The target was ParE from an unclassified Caulobacter, a plasmid stabilization protein of the toxin–antitoxin family.

Target sequence: MTTKPQTYTVTVSALALHQLKEACAYIHAQGAPLAAQRMAARFDAAIETLERHPERGRRVAHGVHELLIVQPYLIRYRIRANVVEVVRIRHAAQRPT

Starting nanobody: QVQLAESGGGLVQPGGSLRLSCSASGGFFRSERFGWYRQAPGKQRELVASIDSASSGATNYADSVKGRFTISRDNVEKRVYLEMNNLKPEDTAVYYCNARLFGIDYWGQGTQVTVSS

Predicted starting complex, target first:
């Protein structure tokens, strides 16, 4: 029987929130408002999965994971106890640093 | 996905009251803001009331409705309400629920409110 919390508390850092808004705003500015709406919904849905299944993302360091939302965007997040913090949005083509 | 559906509109006499409800799903708790807008025939859609994220809870009202309208949210039922009191003929409009998620606006289909003798 697992002792892990059934649901994690998910927080979004100021940097990650800014990056989410920038990504959606970029798509909207390209004249694709419906695509921007779908992207925002996909970001939200991906973050929601971390409430129940935070360890499903690829581990990149101790307690740090990345989850592909929709190409080319990944979320990088860390897990500490029952808290998941989304720390930034990353473009898959960028070198990890 | 954020999906919004309004209800509670109808015909009411001046001085009457109505309560609008907006059912919201998907990113309800992560939406940074909910709002009620209205649009009368031949006019631009205007903000009536807004309520910020659950953490701040700050509300904002158009001058024309201050003291008469109240916006609220119910995080358990995932609903947003607009309590409208002392209604006037100039309040006649289609009322739209709005949610903002990551800077992107989502809109319901609207509910008609008619204030007439």
């Amino acid at each position: 029987m697992t002792t892990k919390p059934q649901t994690y508390t998910v927080t979004v850092s100021a940097l990650a929130l800014h990056q989410l808004k920038e990504a959606c705003a970029y798509i909207h500015a390209q004249g694709a408002p419906l695509a921007a709406q779908r992207m925002a919904a996909r970001f939200d849905a991906a973050i929601e999965t971390l409430e129940r299944h935070p360890e499903r993302g690829r581990r990149v360091a101790h307690g740090v994971h990345e989850l592909l939302i929709v190409q080319p965007y990944l979320i990088r997040y860390r897990i500490r106890a029952n808290v998941v913090e989304v720390v930034r949005i990353r473009h898959a083509a960028q070198r990890p640093t | 996905q954020v999906q919004l559906a309004e209800s509670g509109g109808g015909l009411v006499q001046p001085g009457g009251s109505l309560r609008l409800s907006c059912s919201a799903s998907g990113g309800f708790f992560r939406s940074e803001r909910f709002g009620w807008y209205r649009q009368a025939p031949g006019k631009q859609r205007e903000l009536v009331a807004s309520i910020d994220s659950a953490s701040s809870g700050a509300t904002n009202y158009a001058d024309s409705v201050k003291g008469r309208f109240t916006i609220s949210r119910d995080n358990v039922e995932k609903r947003v309400y607009l309590e409208m009191n002392n209604l006037k003929p100039e309040d006649t409009a289609v009322y739209y629920c709005n949610a903002r998620l990551f800077g992107i606006d989502y809109w319901g289909q609207g509910t008609q409110v008619t204030v007439s003798s």

The site lay mainly on the target's helices, where hydrophobic L17, L20, A40 and F43 were flanked by basic K21, polar Q37 and acidic D44, E48 and E51. The nanobody reached it through CDR1 and CDR3. Numbering ran sequentially along each chain, without an antibody scheme. Every structure and outcome here was computed, and none was measured.

We began with F to A at position 102, in the binder's CDR3, and the mutant was predicted to associate far less readily than the starting design. The ring had nestled among target L17, L20, A40, F43 and D44. Alanine left no reliable pose, probably because a methyl group could not fill that largely hydrophobic space.

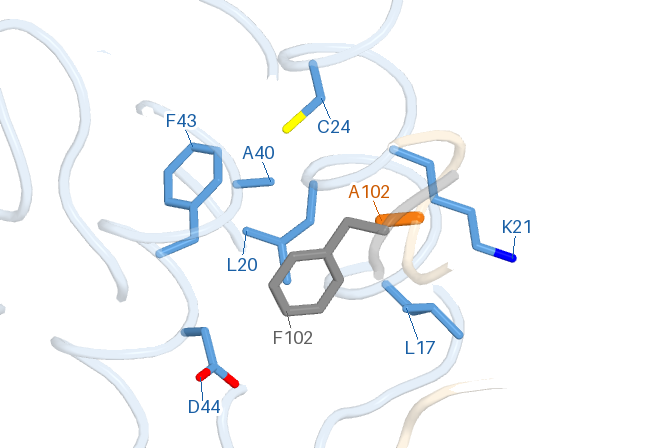
F to A at position 102, overlaid on the earlier pose near target L17, L20, A40 and F43, with the old side chain gray, the new one orange and target residues blue. Dashes in these pictures mark polar contacts in a single prediction; the discussion ignores those that don't recur across predictions.

For E to F at position 32, in CDR1, the model reported severely impaired binding. Glutamate had formed a salt bridge with target K21. An uncharged ring could not replace that pairing, which may be why the complex became uncertain.

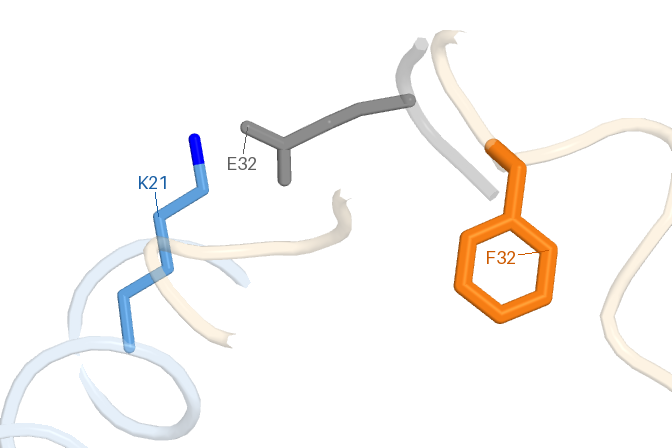
E to F at position 32, overlaid on the earlier pose beside target K21.

With L to N at position 101, in CDR3, the binder was expected to bind far less avidly. Leucine had rested against target D44, whereas the mutant could not be placed with confidence. A polar amide was presumably a poor substitute for that nonpolar surface.

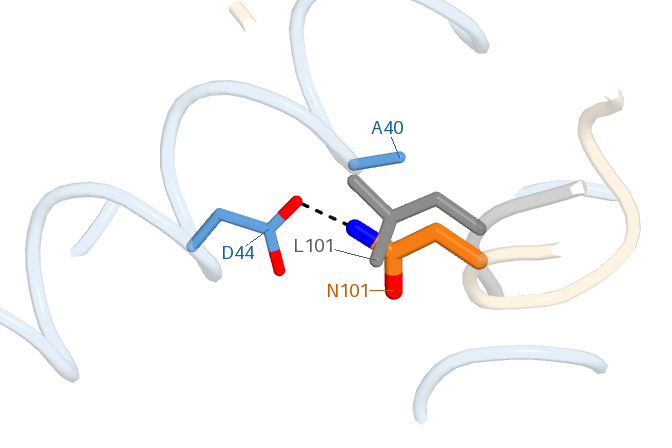
L to N at position 101, with target A40 and D44.

When we put Y to F at position 106 into CDR3, predicted affinity rose sharply. Tyrosine had leaned on target Q37 and hydrogen-bonded to its backbone. Phenylalanine gave up that bond but touched both Q37 and A40, while binder I104 gained contact with target H28. Losing the hydroxyl apparently let the ring and its loop settle more snugly. This mutant became the running best, so F106 was carried forward.

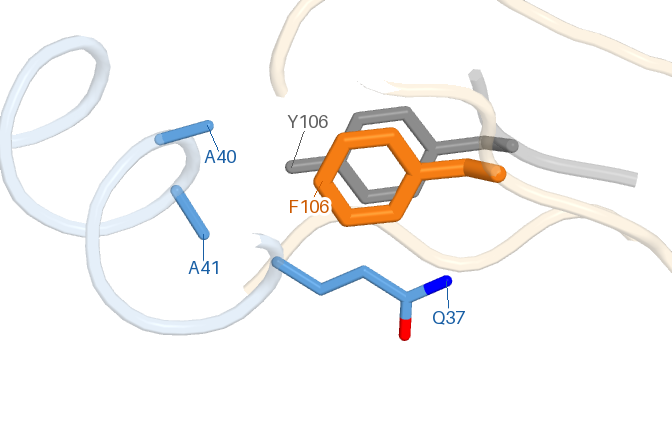
Y to F at position 106, with target Q37, A40 and A41.

Bearing R to D at position 30, in CDR1, the binder was predicted to bind far less strongly than the running best. Arginine had lain along target D44, I47 and E48, with salt bridges to D44, E48 and E51. Aspartate yielded no dependable pose, most likely because the acidic patch repelled it.

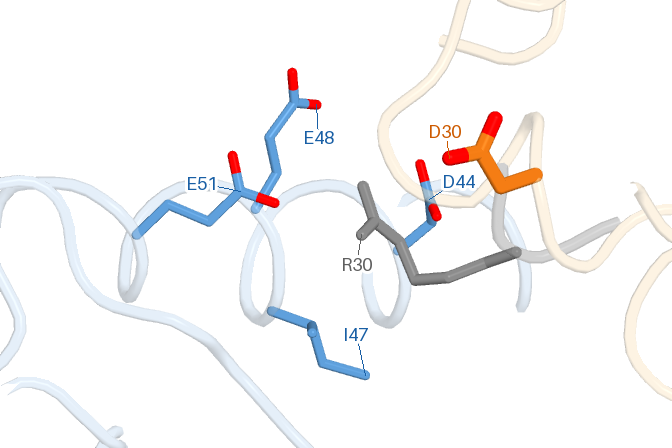
R to D at position 30, overlaid on the earlier pose near target D44, I47, E48 and E51.

The mutant with F to Y at position 102 associated less readily in the prediction. Tyrosine kept the ring's contacts and added a hydrogen bond to target D44, but binder I104 lost target H28. Accommodating a hydroxyl may have nudged the loop, at a cost the new bond did not repay.

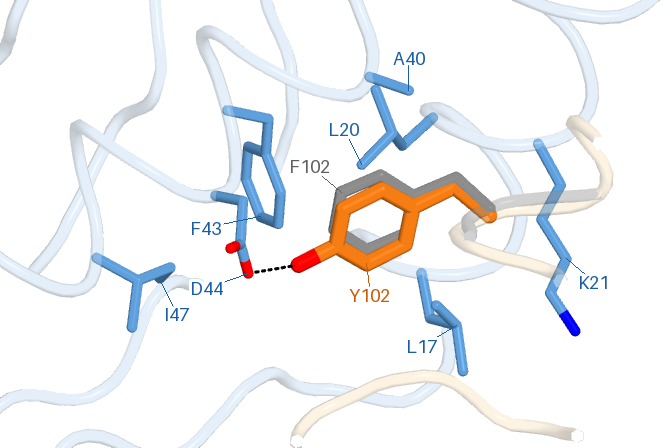
F to Y at position 102, with target L17, L20, A40, F43 and D44.

Modelling F to D at position 106 gave greatly impaired binding. The ring had covered target Q37 and A40, and with aspartate no convincing complex emerged. A short, charged side chain seemed ill suited to lying flat against this helix.

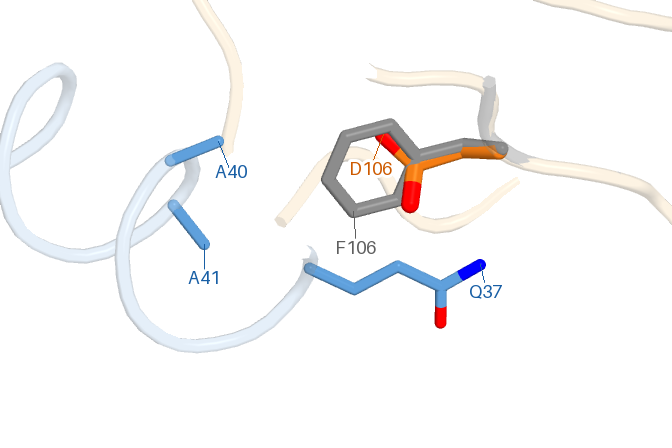
F to D at position 106, overlaid on the earlier pose near target Q37, A40 and A41.

With G to R at position 27, in CDR1, the expectation was far less avid binding. Arginine kept glycine's backbone hydrogen bond to target D44 and added salt bridges to E48 and E51, while binder F28 gained contact with D44. However, binder R30 stopped resting on target D44 and I47, and framework V2 left target A41. The attractive charge pairs seemingly came at the expense of the surrounding fit.

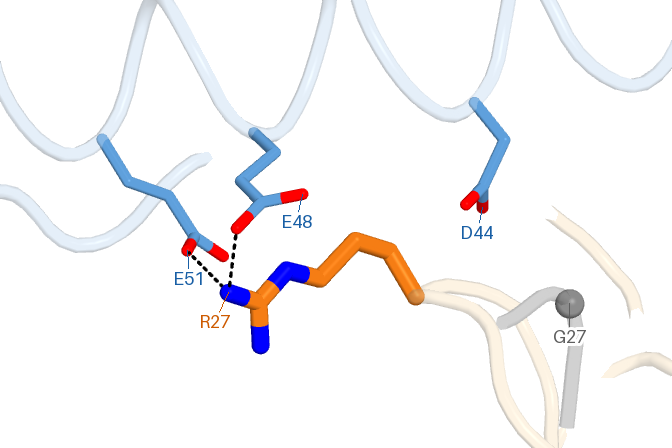
G to R at position 27, with the old binder overlaid on the new pose near target D44, E48 and E51.

When we introduced G to D at position 103, in CDR3, computed affinity fell steeply. Glycine had only grazed target K21. Aspartate formed a salt bridge with it, and binder F102 reached it too. But target D44 lost its hydrogen bond from binder G27 and its contact and salt bridge with binder R30. A local gain in one loop appeared to unsettle the other.

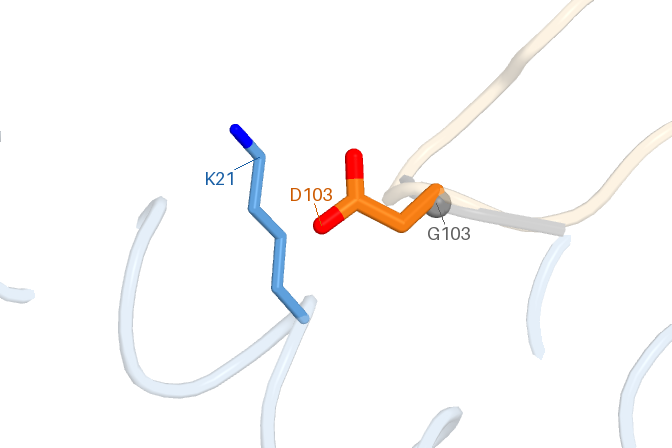
G to D at position 103, with target K21.

Carrying S to V at position 31, in CDR1, the binder was predicted to bind more strongly. Neither side chain touched the target consistently, but the neighbors rearranged. The backbones of binder F28 and F29 now hydrogen-bonded to target D44, and F29 reached V10 on a target strand. Binder G27 lost its bond to D44, and R30 lost its side-chain contact and salt bridge there. Branched valine may have favored a different loop shape. This mutant became the running best, carrying V31 and F106 forward.

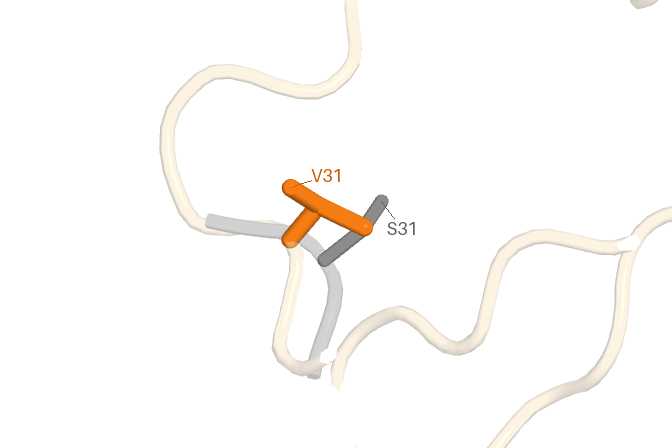
S to V at position 31, with no target residue close enough to draw.

The mutant with F to P at position 29, in CDR1, was computed to associate far less readily. Phenylalanine had spanned target V10, I47, E48 and E51, whereas proline touched only D44. Binder F28, position 29 and R30 all lost their backbone bonds to D44, and V2 left target A41. Proline has no backbone NH to donate, and its rigidity probably distorted the loop.

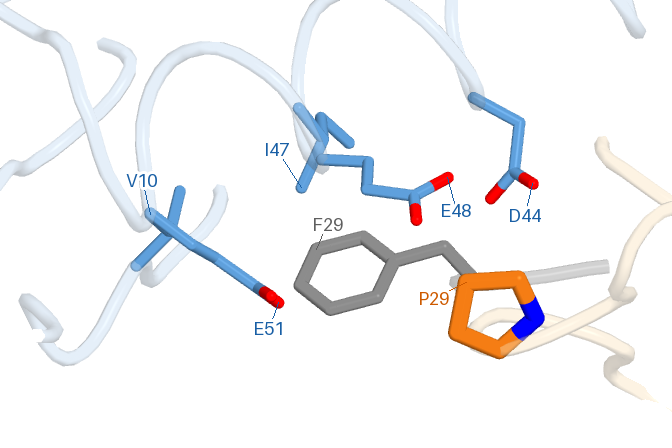
F to P at position 29, with target V10, D44, I47, E48 and E51.

For L to T at position 101, the model indicated impaired binding. Leucine had sat against target A40 and D44, which threonine hardly reached. The shorter, more polar side chain likely left a gap.

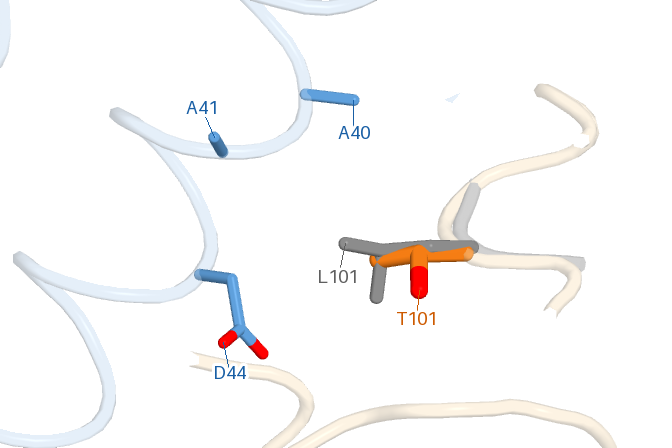
L to T at position 101, with target A40, A41 and D44.

With F to Q at position 106, the binder was expected to bind much less avidly. Glutamine kept contact with target Q37 but lost A40, suggesting that a flexible polar chain could not supply the ring's broad face.

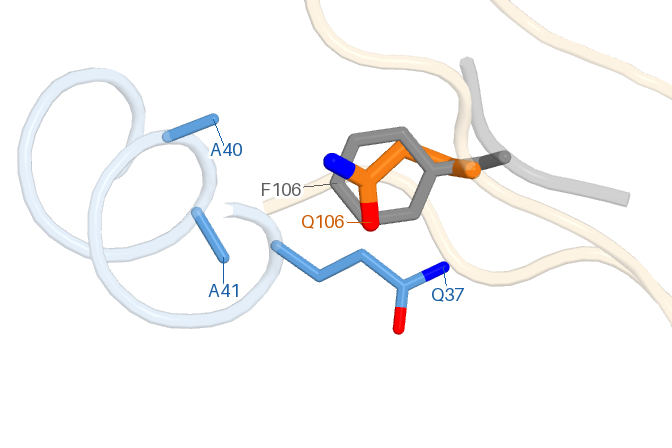
F to Q at position 106, with target Q37, A40 and A41.

When we made the mutation F to L at position 29, predicted affinity fell. Leucine held none of the ring's contacts steadily. CDR1 slid back toward its earlier arrangement: binder G27 bonded to target D44 again, and R30 regained salt bridges to D44 and E51. Meanwhile F28 and R30 lost their backbone bonds to D44, and R30 left target V12. The aromatic ring apparently anchored the newer loop shape.

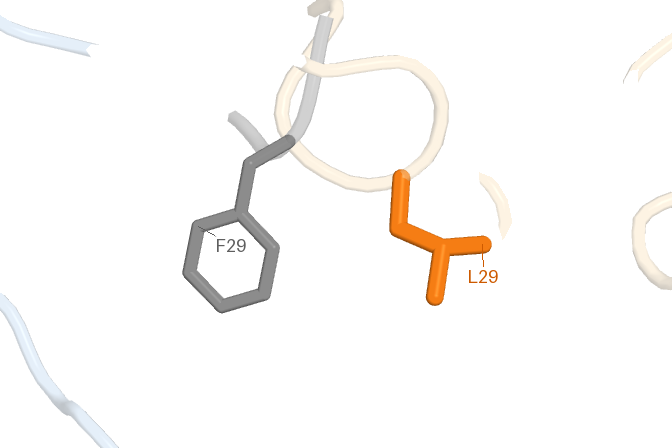
F to L at position 29, with the old binder overlaid on the new pose and no target residue close enough to draw.

Bearing L to Y at position 101, the binder bound far less strongly in the model. Leucine's contacts with target A40 and D44 gave way to an uncertain pose. Tyrosine was perhaps too bulky or too polar, so the preference seemed to be for a medium-sized nonpolar residue.

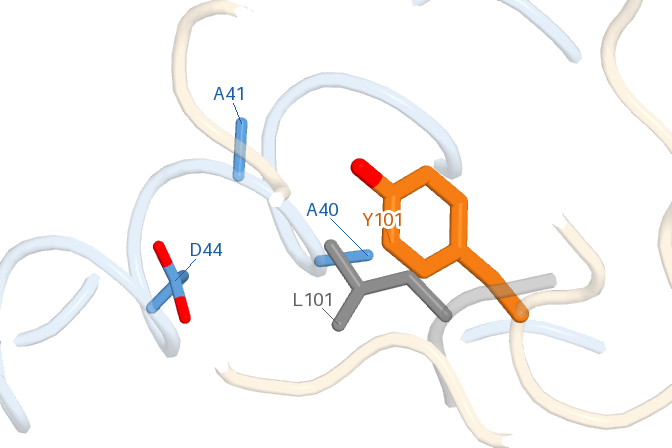
L to Y at position 101, with target A40, A41 and D44.

The mutant with F to N at position 106 was predicted to associate much less readily. Asparagine lost target A40 and only brushed Q37. Binder R30 regained contact with target D44, but that apparently could not offset the missing ring.

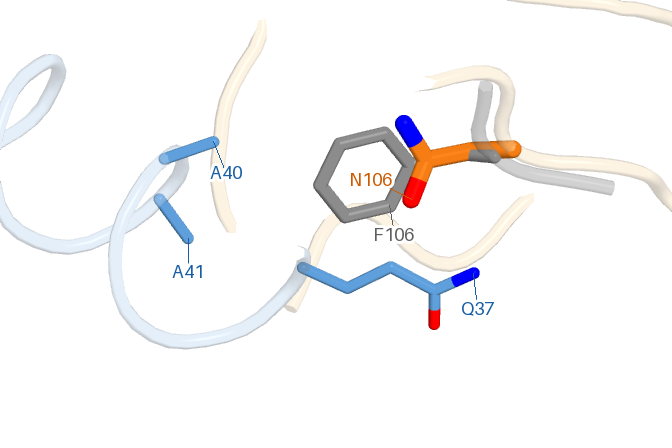
F to N at position 106, with target Q37, A40 and A41.

Modelling E to A at position 32 showed badly impaired binding. The salt bridge to target K21 was removed, and no trustworthy pose remained. Since small and large neutral residues both fared poorly here, the missing charge was the likelier cause.

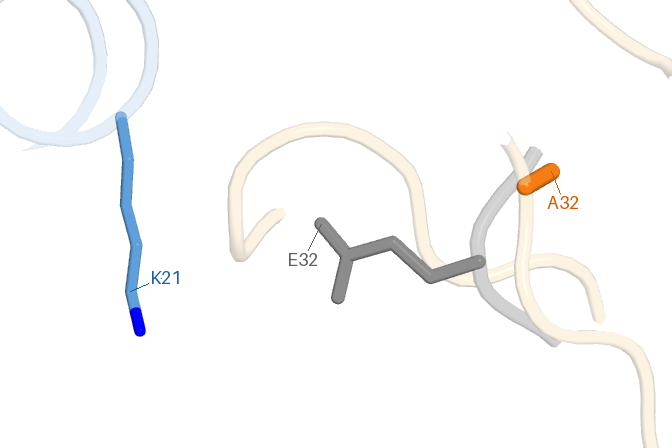
E to A at position 32, with target K21.

With F to L at position 106, the binder was expected to bind far less avidly. Leucine touched target Q37 but missed A40. Across the interface, binder R30 regained a salt bridge to target D44, while F28 and F29 lost their backbone bonds to it and F29 left target V10. Being hydrophobic was seemingly not enough without a flat ring.

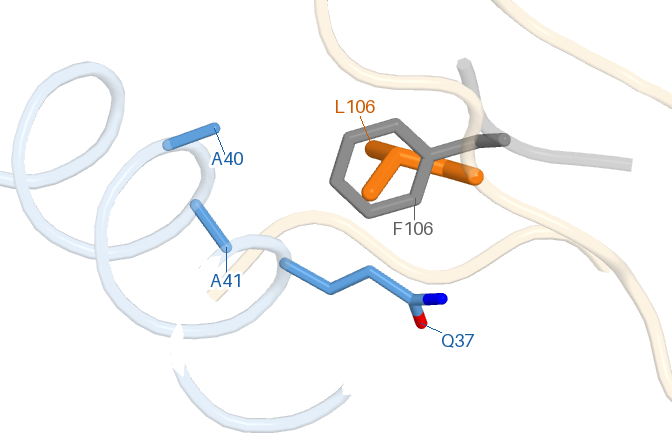
F to L at position 106, with target Q37, A40 and A41.

The best design overall combined Y to F at position 106 with S to V at position 31. It had a confidently modelled interface and was predicted to bind far better than the start.

Final nanobody: QVQLAESGGGLVQPGGSLRLSCSASGGFFRVERFGWYRQAPGKQRELVASIDSASSGATNYADSVKGRFTISRDNVEKRVYLEMNNLKPEDTAVYYCNARLFGIDFWGQGTQVTVSS

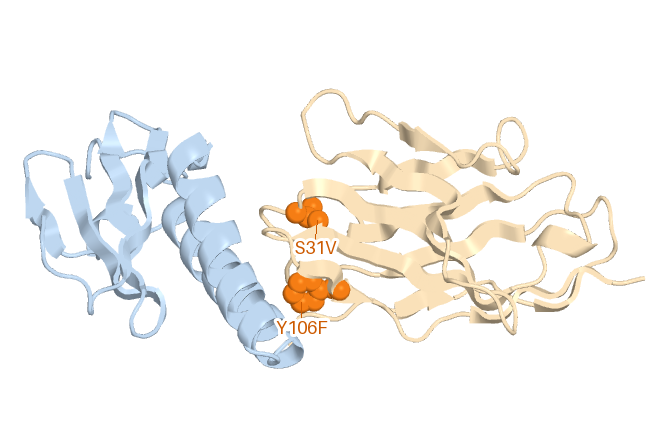
The final complex, with the target pale blue, the binder pale orange and the side chains of binder V31 and F106 as orange spheres.

So what did this target want? In CDR3, the predictions favored phenylalanine at 102 against target L17, L20 and F43, phenylalanine at 106 across Q37 and A40, and leucine at 101 beside A40 and D44. Binder I104 lay against target C24, H28 and A36, and the backbone of D105 bonded to Q37, although neither position was varied.

In CDR1, they favored glutamate at 32 for target K21, phenylalanine at 29 against V10 and I47, and valine at 31, probably to shape the loop so that the backbone of 28 to 30 could bond to target D44. Arginine at 30 was preferred to aspartate near the acidic patch, and ended up against target V12 and I47.

The predictions argued against shrinking the key rings or adding hydroxyls to those in CDR3, against proline at 29, and against swapping the glycines at 27 and 103 for charged residues. An added salt bridge or hydrogen bond did not pay when it came with a poorer fit elsewhere.